# Fitting a nanobody to a Komagataella methyltransferase

A protein surface that mixes charged groups, amides and exposed backbone with aliphatic side chains poses an awkward chemical problem. A binder gains by covering the nonpolar atoms, but every polar group it takes out of water needs a new partner. Here that surface belongs to methylated-DNA--protein-cysteine methyltransferase, a DNA repair protein from Komagataella.

Target sequence: MLNYTVFTSKFGTALAVYEDDTIVYISLGSDNLKLIQEMKSDFNAIDEPINANVDQKTVEGLKHYLDNQDAPQPKYSYHLFGTKFQRDVWDRLIQSKRGETFTYSGLAEKLGLSASSSRAVANAVGANRISILIPCHRVLRKDGDLGGYRWGPTIKKKLLVEEAQSLNAV

Starting nanobody: EVQLVESGGGLVQAGESLRLSCAASGSILNALMLGWYRQPPGKQREGVAAIYLDDTIKYAESVKGRFAISKANAKNTVYLQMNSLRPEDTAVYYCKVKRFSTDYWGQGTQVTVSS

Predicted structure:
């Protein structure tokens, strides 16, 4: 049985979909209703009910992590809806640390692919359904362009700055 | 590869000012962090000031109100204005630029503040 919880964070409103300690979806935005509508649209092809949950205990670690830049990353299991290629990209991003960043071609090379695979890697990065904990915000374009982010450039910039600040203790 | 060269260090009296410059051999536009660090004699390197990608500026508590970090993107240069210098500000000052997944460091410039 899937549950969802909506909560606030310093990066905006978050919506998480989960069952016990298994995360299947995290979105970010500014409008609770829009986040719920997008979740329902994204899960439309899955014949499984998603219930609102007023008990936020399961996502407490995620909220703490979002609100405290030195907090340890919470330990969750993930259910990753995607092709093997997409899952390989996401697994590599999960292994990255706060403050680490990649270019799309650099991430391709770390996966053992040629730099010419950067477009395919970018598509996989953009297909991520689990914001923050699969840290696709850490993937940037060459020449200082931040690139796209599924939840908008403002949130991407905030995440990158927060992570850079936590490394430098200034 | 970006190379960083610090300048503007020297010997000064307590209460005086210095301005440090860090010239980058490449663009600093959209760097995730531009910063100044220092290593006092016999101590570990410590952060002094930083400008982040969103133009947020942070200072170490010991220099707040006395030091000011700034940048000139067109000149690929980062500055540190150091006012009301104290003997405890004596250190080698380093510039740092964080770009993508790579941190770049300068060679450092000596600042010595005599009482």
């Amino acid at each position: 049985m899937l549950n969802y919880t909506v909560f606030t964070s310093k990066f905006g409103t978050a919506l998480a979909v989960y069952e016990d300690d298994t995360i299947v979806y995290i979105s970010l935005g500014s409008d609770n209703l829009k986040l719920i509508q997008e979740m329902k649209s994204d899960f439309n092809a899955i014949d499984e009910p998603i219930n609102a949950n007023v008990d936020q205990k399961t996502v407490e670690g995620l909220k703490h992590y979002l609100d405290n830049q030195d907090a340890p990353q919470p330990k969750y299991s993930y259910h990753l809806f995607g092709t093997k290629f997409q899952r390989d990209v996401w697994d590599r991003l999960i292994q990255s640390k706060r403050g680490e960043t990649f270019t799309y071609s650099g991430l391709a090379e770390k996966l053992g692919l040629s730099a010419s695979s950067s477009r395919a890697v970018a598509n996989a990065v953009g297909a991520n359904r689990i914001s923050i904990l699969i840290p696709c915000h850490r993937v940037l374009r060459k020449d200082g362009d931040l690139g796209g982010y599924r939840w908008g450039p403002t949130i991407k910039k905030k995440l990158l700055v927060e992570e850079a600040q936590s490394l430098n203790a200034v | 590869e970006v190379q960083l060269v610090e300048s503007g260090g020297g010997l000064v009296q307590a209460g005086e000012s210095l301005r440090l410059s860090c010239a980058a051999s490449g663009s600093i536009l959209n760097a995730l962090m531009l910063g100044w660090y220092r290593q006092p004699p016999g101590k570990q390197r410590e952060g002094v000031a930083a400008i982040y990608l969103d133009d947020t500026i942070k200072y170490a508590e010991s220099v707040k109100g006395r030091f000011a970090i700034s940048k000139a993107n067109a000149k690929n240069t980062v500055y540190l204005q150091m006012n009301s210098l104290r003997p405890e500000d004596t250190a080698v000052y380093y510039c740092k630029v964080k770009r993508f997944s790579t941190d770049y460091w300068g060679q450092g410039t000596q600042v010595t503040v005599s009482s």

All structures and binding outcomes here are computed predictions, and none comes from an experiment. Residues are numbered sequentially along each chain, without an antibody numbering scheme. Each variant is built on the baseline, the best design so far. Initially that is the starting nanobody, which cannot be placed on the target with confidence.

## The binder's three CDR loops

We begin with phenylalanine 100 to tyrosine in CDR3, and the predicted outcome is essentially no change in binding. Tyr100 does have a defined position, lying against target Thr103, Lys142 and Gly144. Its hydroxyl hydrogen-bonds to the target backbone from Lys142 to Gly144, and its own backbone bonds to target Thr101. These contacts do not explain why nothing is gained, and the baseline keeps phenylalanine.

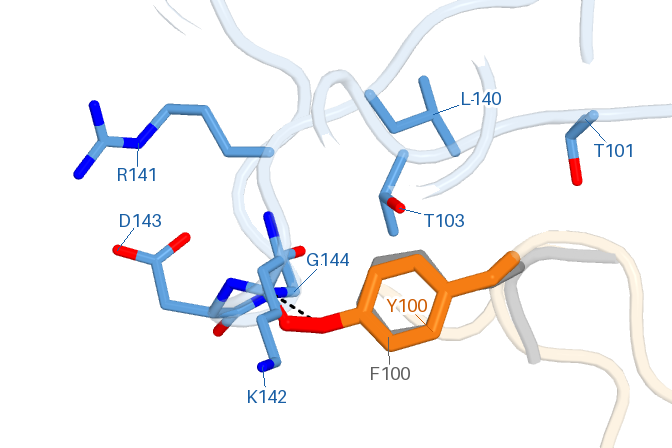
Phenylalanine 100 (gray) to tyrosine (orange), with target Thr101, Thr103 and Leu140 through Gly144 in blue. In every panel, a dashed line is a polar contact in that particular model; the discussion ignores those that don't recur across predictions.

Modelled binding after threonine 56 to aspartate, in CDR2, is weaker. The replacement trades a small neutral side chain for a carboxylate, but neither design settles into a reliable pose, so there are no contacts to interpret. Thr56 stays.

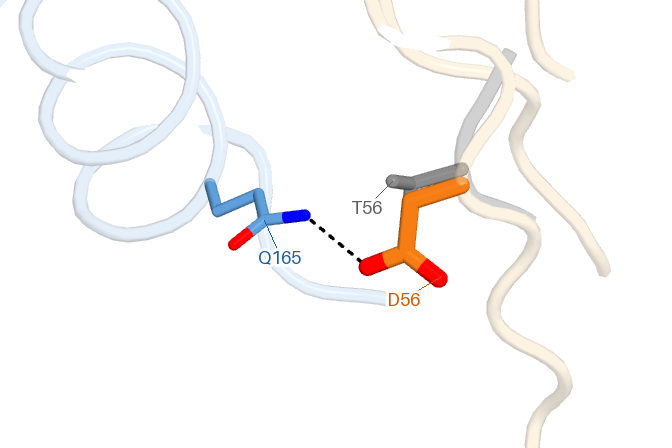
Threonine 56 to aspartate, shown with target Gln165.

With asparagine 30 changed to histidine in CDR1, the nanobody is predicted to be a better binder. The complex now has a credible arrangement, with His30 resting on target Gly144 and Asp145. A flat, polar imidazole plausibly suits this loop, where glycine leaves the backbone accessible. His30 joins the baseline.

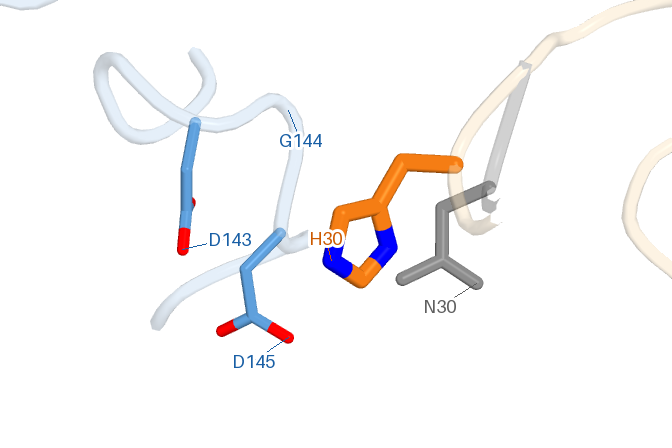
Asparagine 30 to histidine, beside target Asp143, Gly144 and Asp145.

## Along the target's C-terminal helix

Predicted affinity for lysine 98 to methionine, in CDR3, is greatly improved. The lysine only grazes target Gly99 and Leu167, and methionine adds equally light contacts with Ala164 and Asn168. Elsewhere, binder Met33 comes against target Asn168 and binder Ser101 bonds to the backbone of target Gly99, while binder Lys58 loses its hydrogen bond to target Gln165. The local contacts seem too slight for so large an effect, so removing the charge may let the whole surface seat better. Met98 is carried forward.

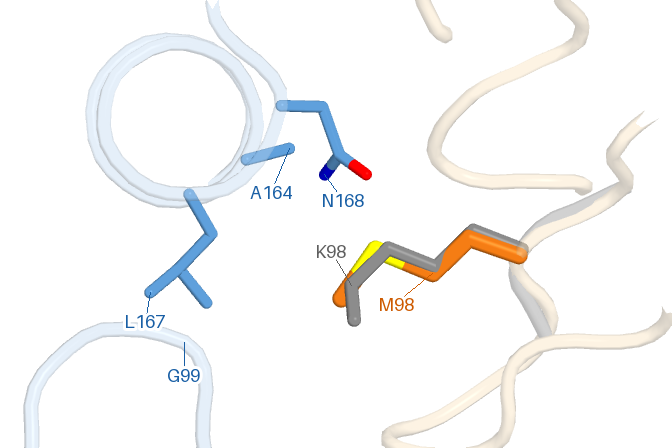
Lysine 98 to methionine, with target Gly99, Ala164, Leu167 and Asn168.

The nanobody with tyrosine 52 changed to aspartate should, by prediction, bind far less tightly than the baseline. This CDR2 tyrosine lies across Val161, Ala164 and Gln165 of the target helix and hydrogen-bonds to the backbone of Asn168. With aspartate, no dependable pose remains. A short carboxylate presumably can neither cover the helix nor reach that backbone, and Tyr52 is retained.

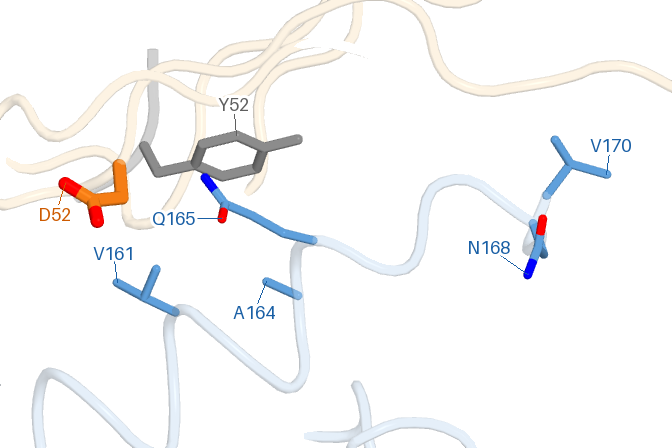
Tyrosine 52 to aspartate, with target Val161, Ala164, Gln165 and Asn168.

The variant lysine 96 to phenylalanine, in CDR3, gives a computed loss in affinity. Lysine hydrogen-bonds to target Asn168, whereas phenylalanine simply leans on it. The likely cost is covering an amide while taking away its polar partner. The baseline keeps Lys96.

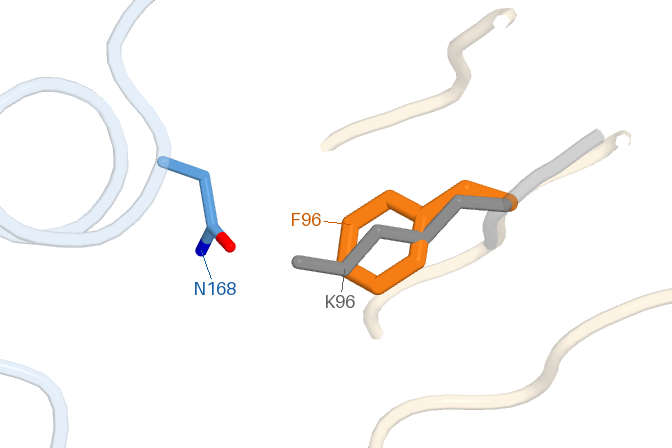
Lysine 96 to phenylalanine, next to target Asn168.

## Charged residues and the target's loops

The next replacement is histidine 30 to arginine, and the predicted outcome is a decline in binding. Arginine keeps the contacts with target Gly144 and Asp145 and adds a salt bridge to the latter, so the contacts alone do not account for the result. Perhaps the ion pair fails to repay the cost of ordering and desolvating a long, charged side chain. His30 remains.

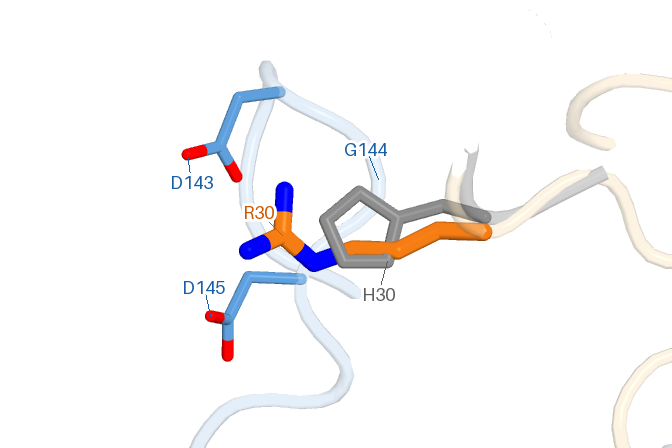
Histidine 30 to arginine, beside target Asp143, Gly144 and Asp145.

Binding after aspartate 54 to tyrosine, in CDR2, is computed to be much weaker. The aspartate sits against target Lys157 and Val161, and with tyrosine the nanobody can no longer be placed reliably. The ring may be too bulky here. A negative charge near the lysine may also help, although no salt bridge is modelled. Asp54 is kept.

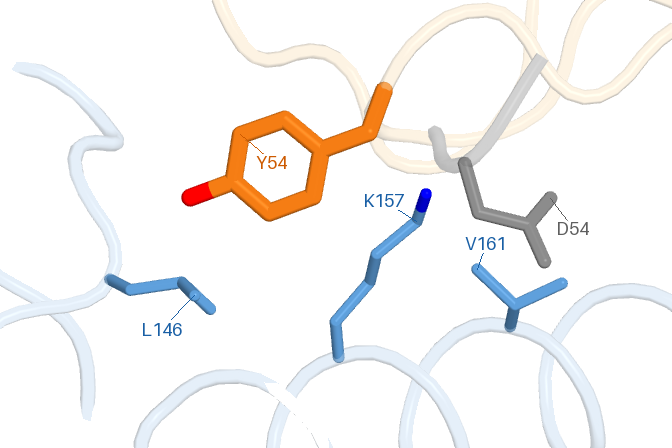
Aspartate 54 to tyrosine, with target Leu146, Lys157 and Val161.

With serine 101 changed to threonine in CDR3, the nanobody is expected to be a poorer binder. The serine lies against target Glu100 and hydrogen-bonds to the backbone of target Gly99 and to both backbone and side chain of target Thr101. Its replacement only brushes target Thr101 and Phe102, suggesting that the extra methyl group disrupts a close polar fit. Binder Arg99 also loses its bond to the backbone of target Asp143. New contacts, from binder Met98 to target Ala164 and from the binder's Phe100 backbone to target Thr101, apparently do not compensate. Serine stays.

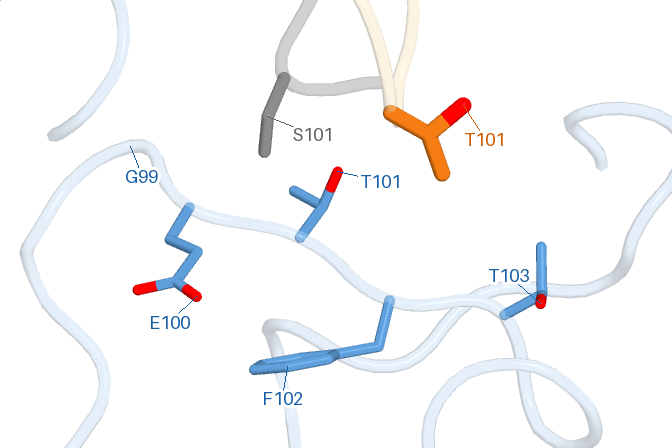
Binder serine 101 to threonine, alongside target Gly99 through Thr103.

## Around target Asn168

Modelled affinity for tyrosine 52 to valine is severely compromised. The pose in which tyrosine spans the target helix and bonds to the Asn168 backbone gives way to an uncertain one. Valine is nonpolar but short, so hydrophobicity alone seems insufficient, and the baseline is unchanged.

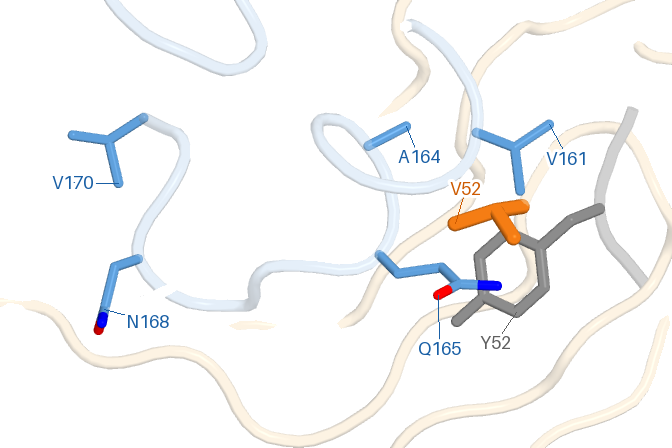
Tyrosine 52 to valine, with target Val161, Ala164, Gln165 and Asn168.

The nanobody with methionine 33 changed to threonine, in CDR1, is predicted to bind less tightly than the baseline. Both side chains rest against target Asn168. Threonine adds a hydrogen bond to it, and binder Leu53 picks up target Leu160, so the contacts offer no obvious cause. Methionine's longer nonpolar chain may simply fill the space better, and it is retained.

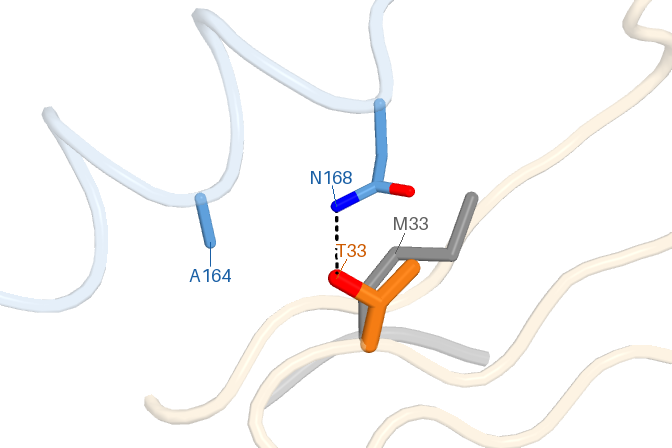
Methionine 33 to threonine, near target Ala164 and Asn168.

The variant methionine 33 to asparagine gives a large computed loss in affinity. Where methionine lies against target Asn168, asparagine hardly reaches it. Together with the threonine result, this suggests that shorter, more polar side chains suit the position poorly, even opposite an amide. Met33 stays.

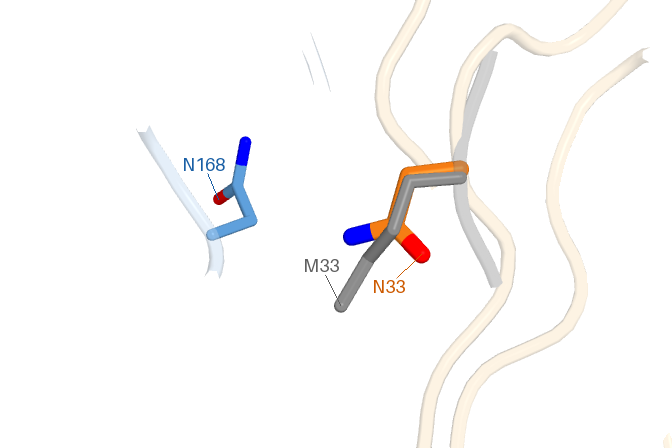
Methionine 33 to asparagine, opposite target Asn168.

## CDR3 and the loop at target Leu140

Now phenylalanine 100 is changed to glycine, and the predicted outcome is an improvement in binding. The ring lies on target Thr103, Leu140 and Gly144, whereas glycine makes only glancing contact with Thr101 and Leu140. New nonpolar contacts appear elsewhere: binder Leu32 meets target Leu160, binder Leu53 meets target Leu146, and binder Met98 settles onto target Ala164. Meanwhile, binder Arg99 and Ser101 give up their bonds to the target backbone at Asp143 and Gly99, respectively. Removing the ring, or freeing the backbone, probably lets the nanobody sit closer to the helix. Gly100 enters the baseline.

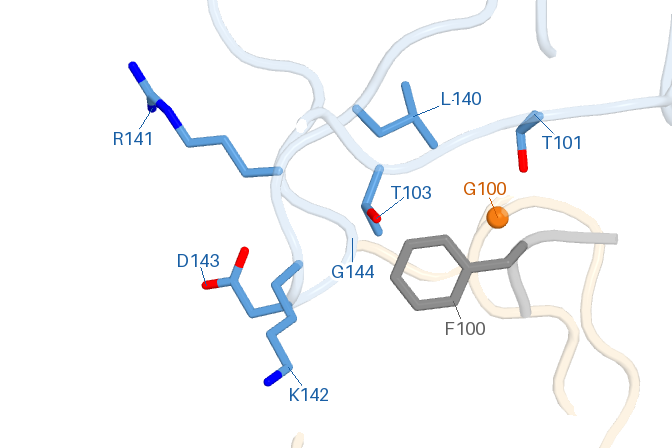
Phenylalanine 100 to glycine, with target Thr101, Thr103 and Leu140 through Gly144.

## CDR2 against the helix face

On this baseline, predicted binding after tyrosine 52 to glutamine is far weaker. Tyrosine still covers target Val161, Ala164 and Gln165 and bonds to the Asn168 backbone, while the glutamine variant has no trustworthy placement. Glutamine can form hydrogen bonds, but presumably lacks the broad, rigid surface needed here. It is not adopted.

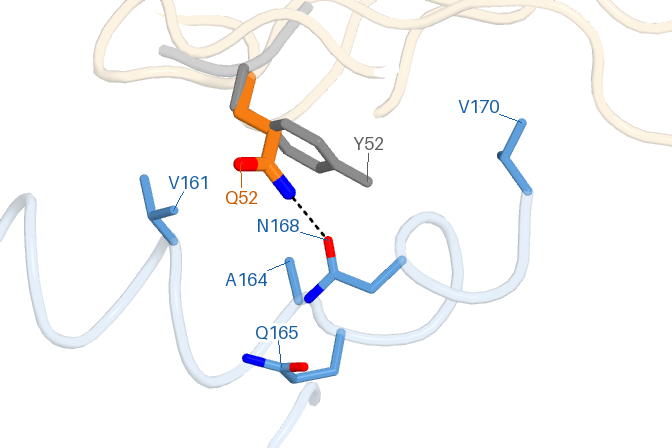
Tyrosine 52 to glutamine, with target Val161, Ala164, Gln165 and Asn168.

With tyrosine 52 changed to valine, this time alongside Gly100, the nanobody is again predicted to be a far poorer binder. No convincing pose replaces the one with tyrosine on the helix. The altered CDR3 does not appear to relieve the dependence on Tyr52, which stays.

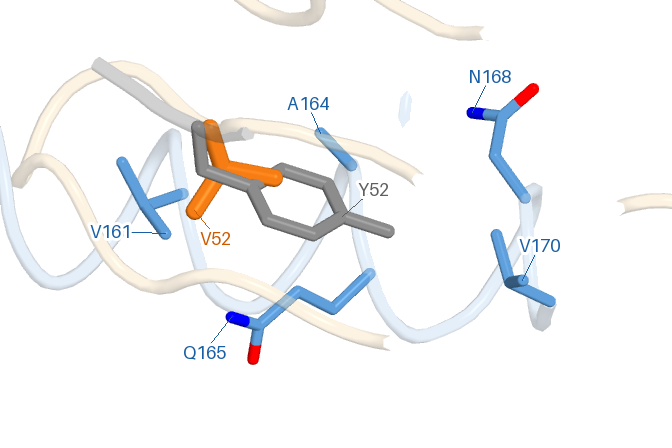
Tyrosine 52 to valine, laid onto the earlier design's pose, with target Val161, Ala164, Gln165 and Asn168.

Computed affinity for tyrosine 52 to leucine is sharply reduced. Leucine does keep a defined pose against target Val161 and Gln165, but the Ala164 contact and the hydrogen bond to the Asn168 backbone are gone. Across all the replacements here, tyrosine's advantage seems to be its combination of reach, flat surface and hydroxyl, though no variant separates these. The baseline stands.

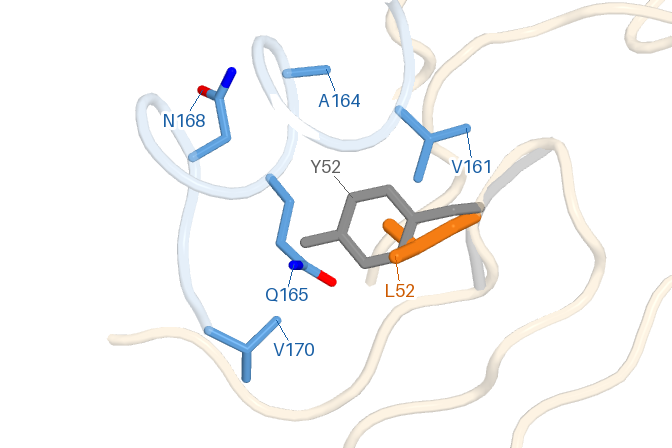
Tyrosine 52 to leucine, with target Val161, Ala164, Gln165 and Asn168.

## The interface as a whole

The best design combines asparagine 30 to histidine, lysine 98 to methionine and phenylalanine 100 to glycine. It is predicted to bind far better than the starting nanobody, and its interface is modelled with confidence.

Final sequence: EVQLVESGGGLVQAGESLRLSCAASGSILHALMLGWYRQPPGKQREGVAAIYLDDTIKYAESVKGRFAISKANAKNTVYLQMNSLRPEDTAVYYCKVMRGSTDYWGQGTQVTVSS

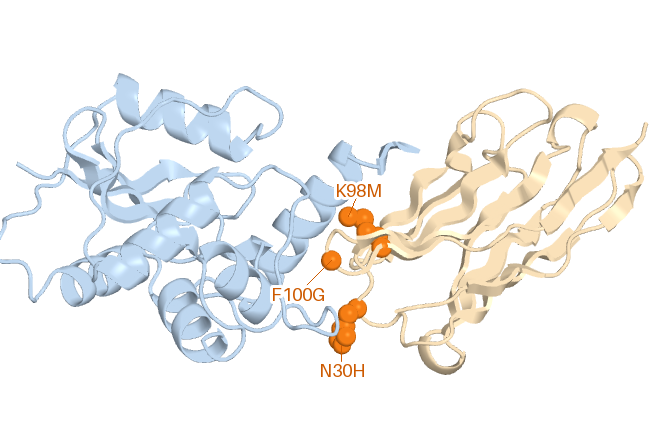
The final complex, with the target pale blue, the binder pale orange and the side chains that differ from the start as orange spheres.

On the target's helix, the predictions favor a largely nonpolar covering built around binder Tyr52, with its ring over Val161, Ala164 and Gln165 and its hydroxyl at the Asn168 backbone. They prefer flexible, uncharged methionines at binder positions 33 and 98, against target Asn168 and Ala164. Binder Leu32 and Leu53 extend this surface in the model, and Arg99 rests on target Asp143, though none of these is tested by replacement.

Around that patch, the predictions favor particular polar residues on the binder: His30 on target Gly144 and Asp145, a compact Asp54 beside target Lys157, Lys96 donating a hydrogen bond to target Asn168, and a small, unbranched Ser101 bonded to target Thr101. At binder position 100 they prefer glycine to phenylalanine.

They disfavor smaller, nonaromatic side chains at binder position 52, aromatic rings at 54 and 96, short polar residues at 33, lysine at 98, arginine at 30 and branching at 101. An added hydrogen bond or salt bridge is not sufficient reason to keep a replacement, since Tyr100, Arg30 and Thr33 all make such bonds without improving predicted binding.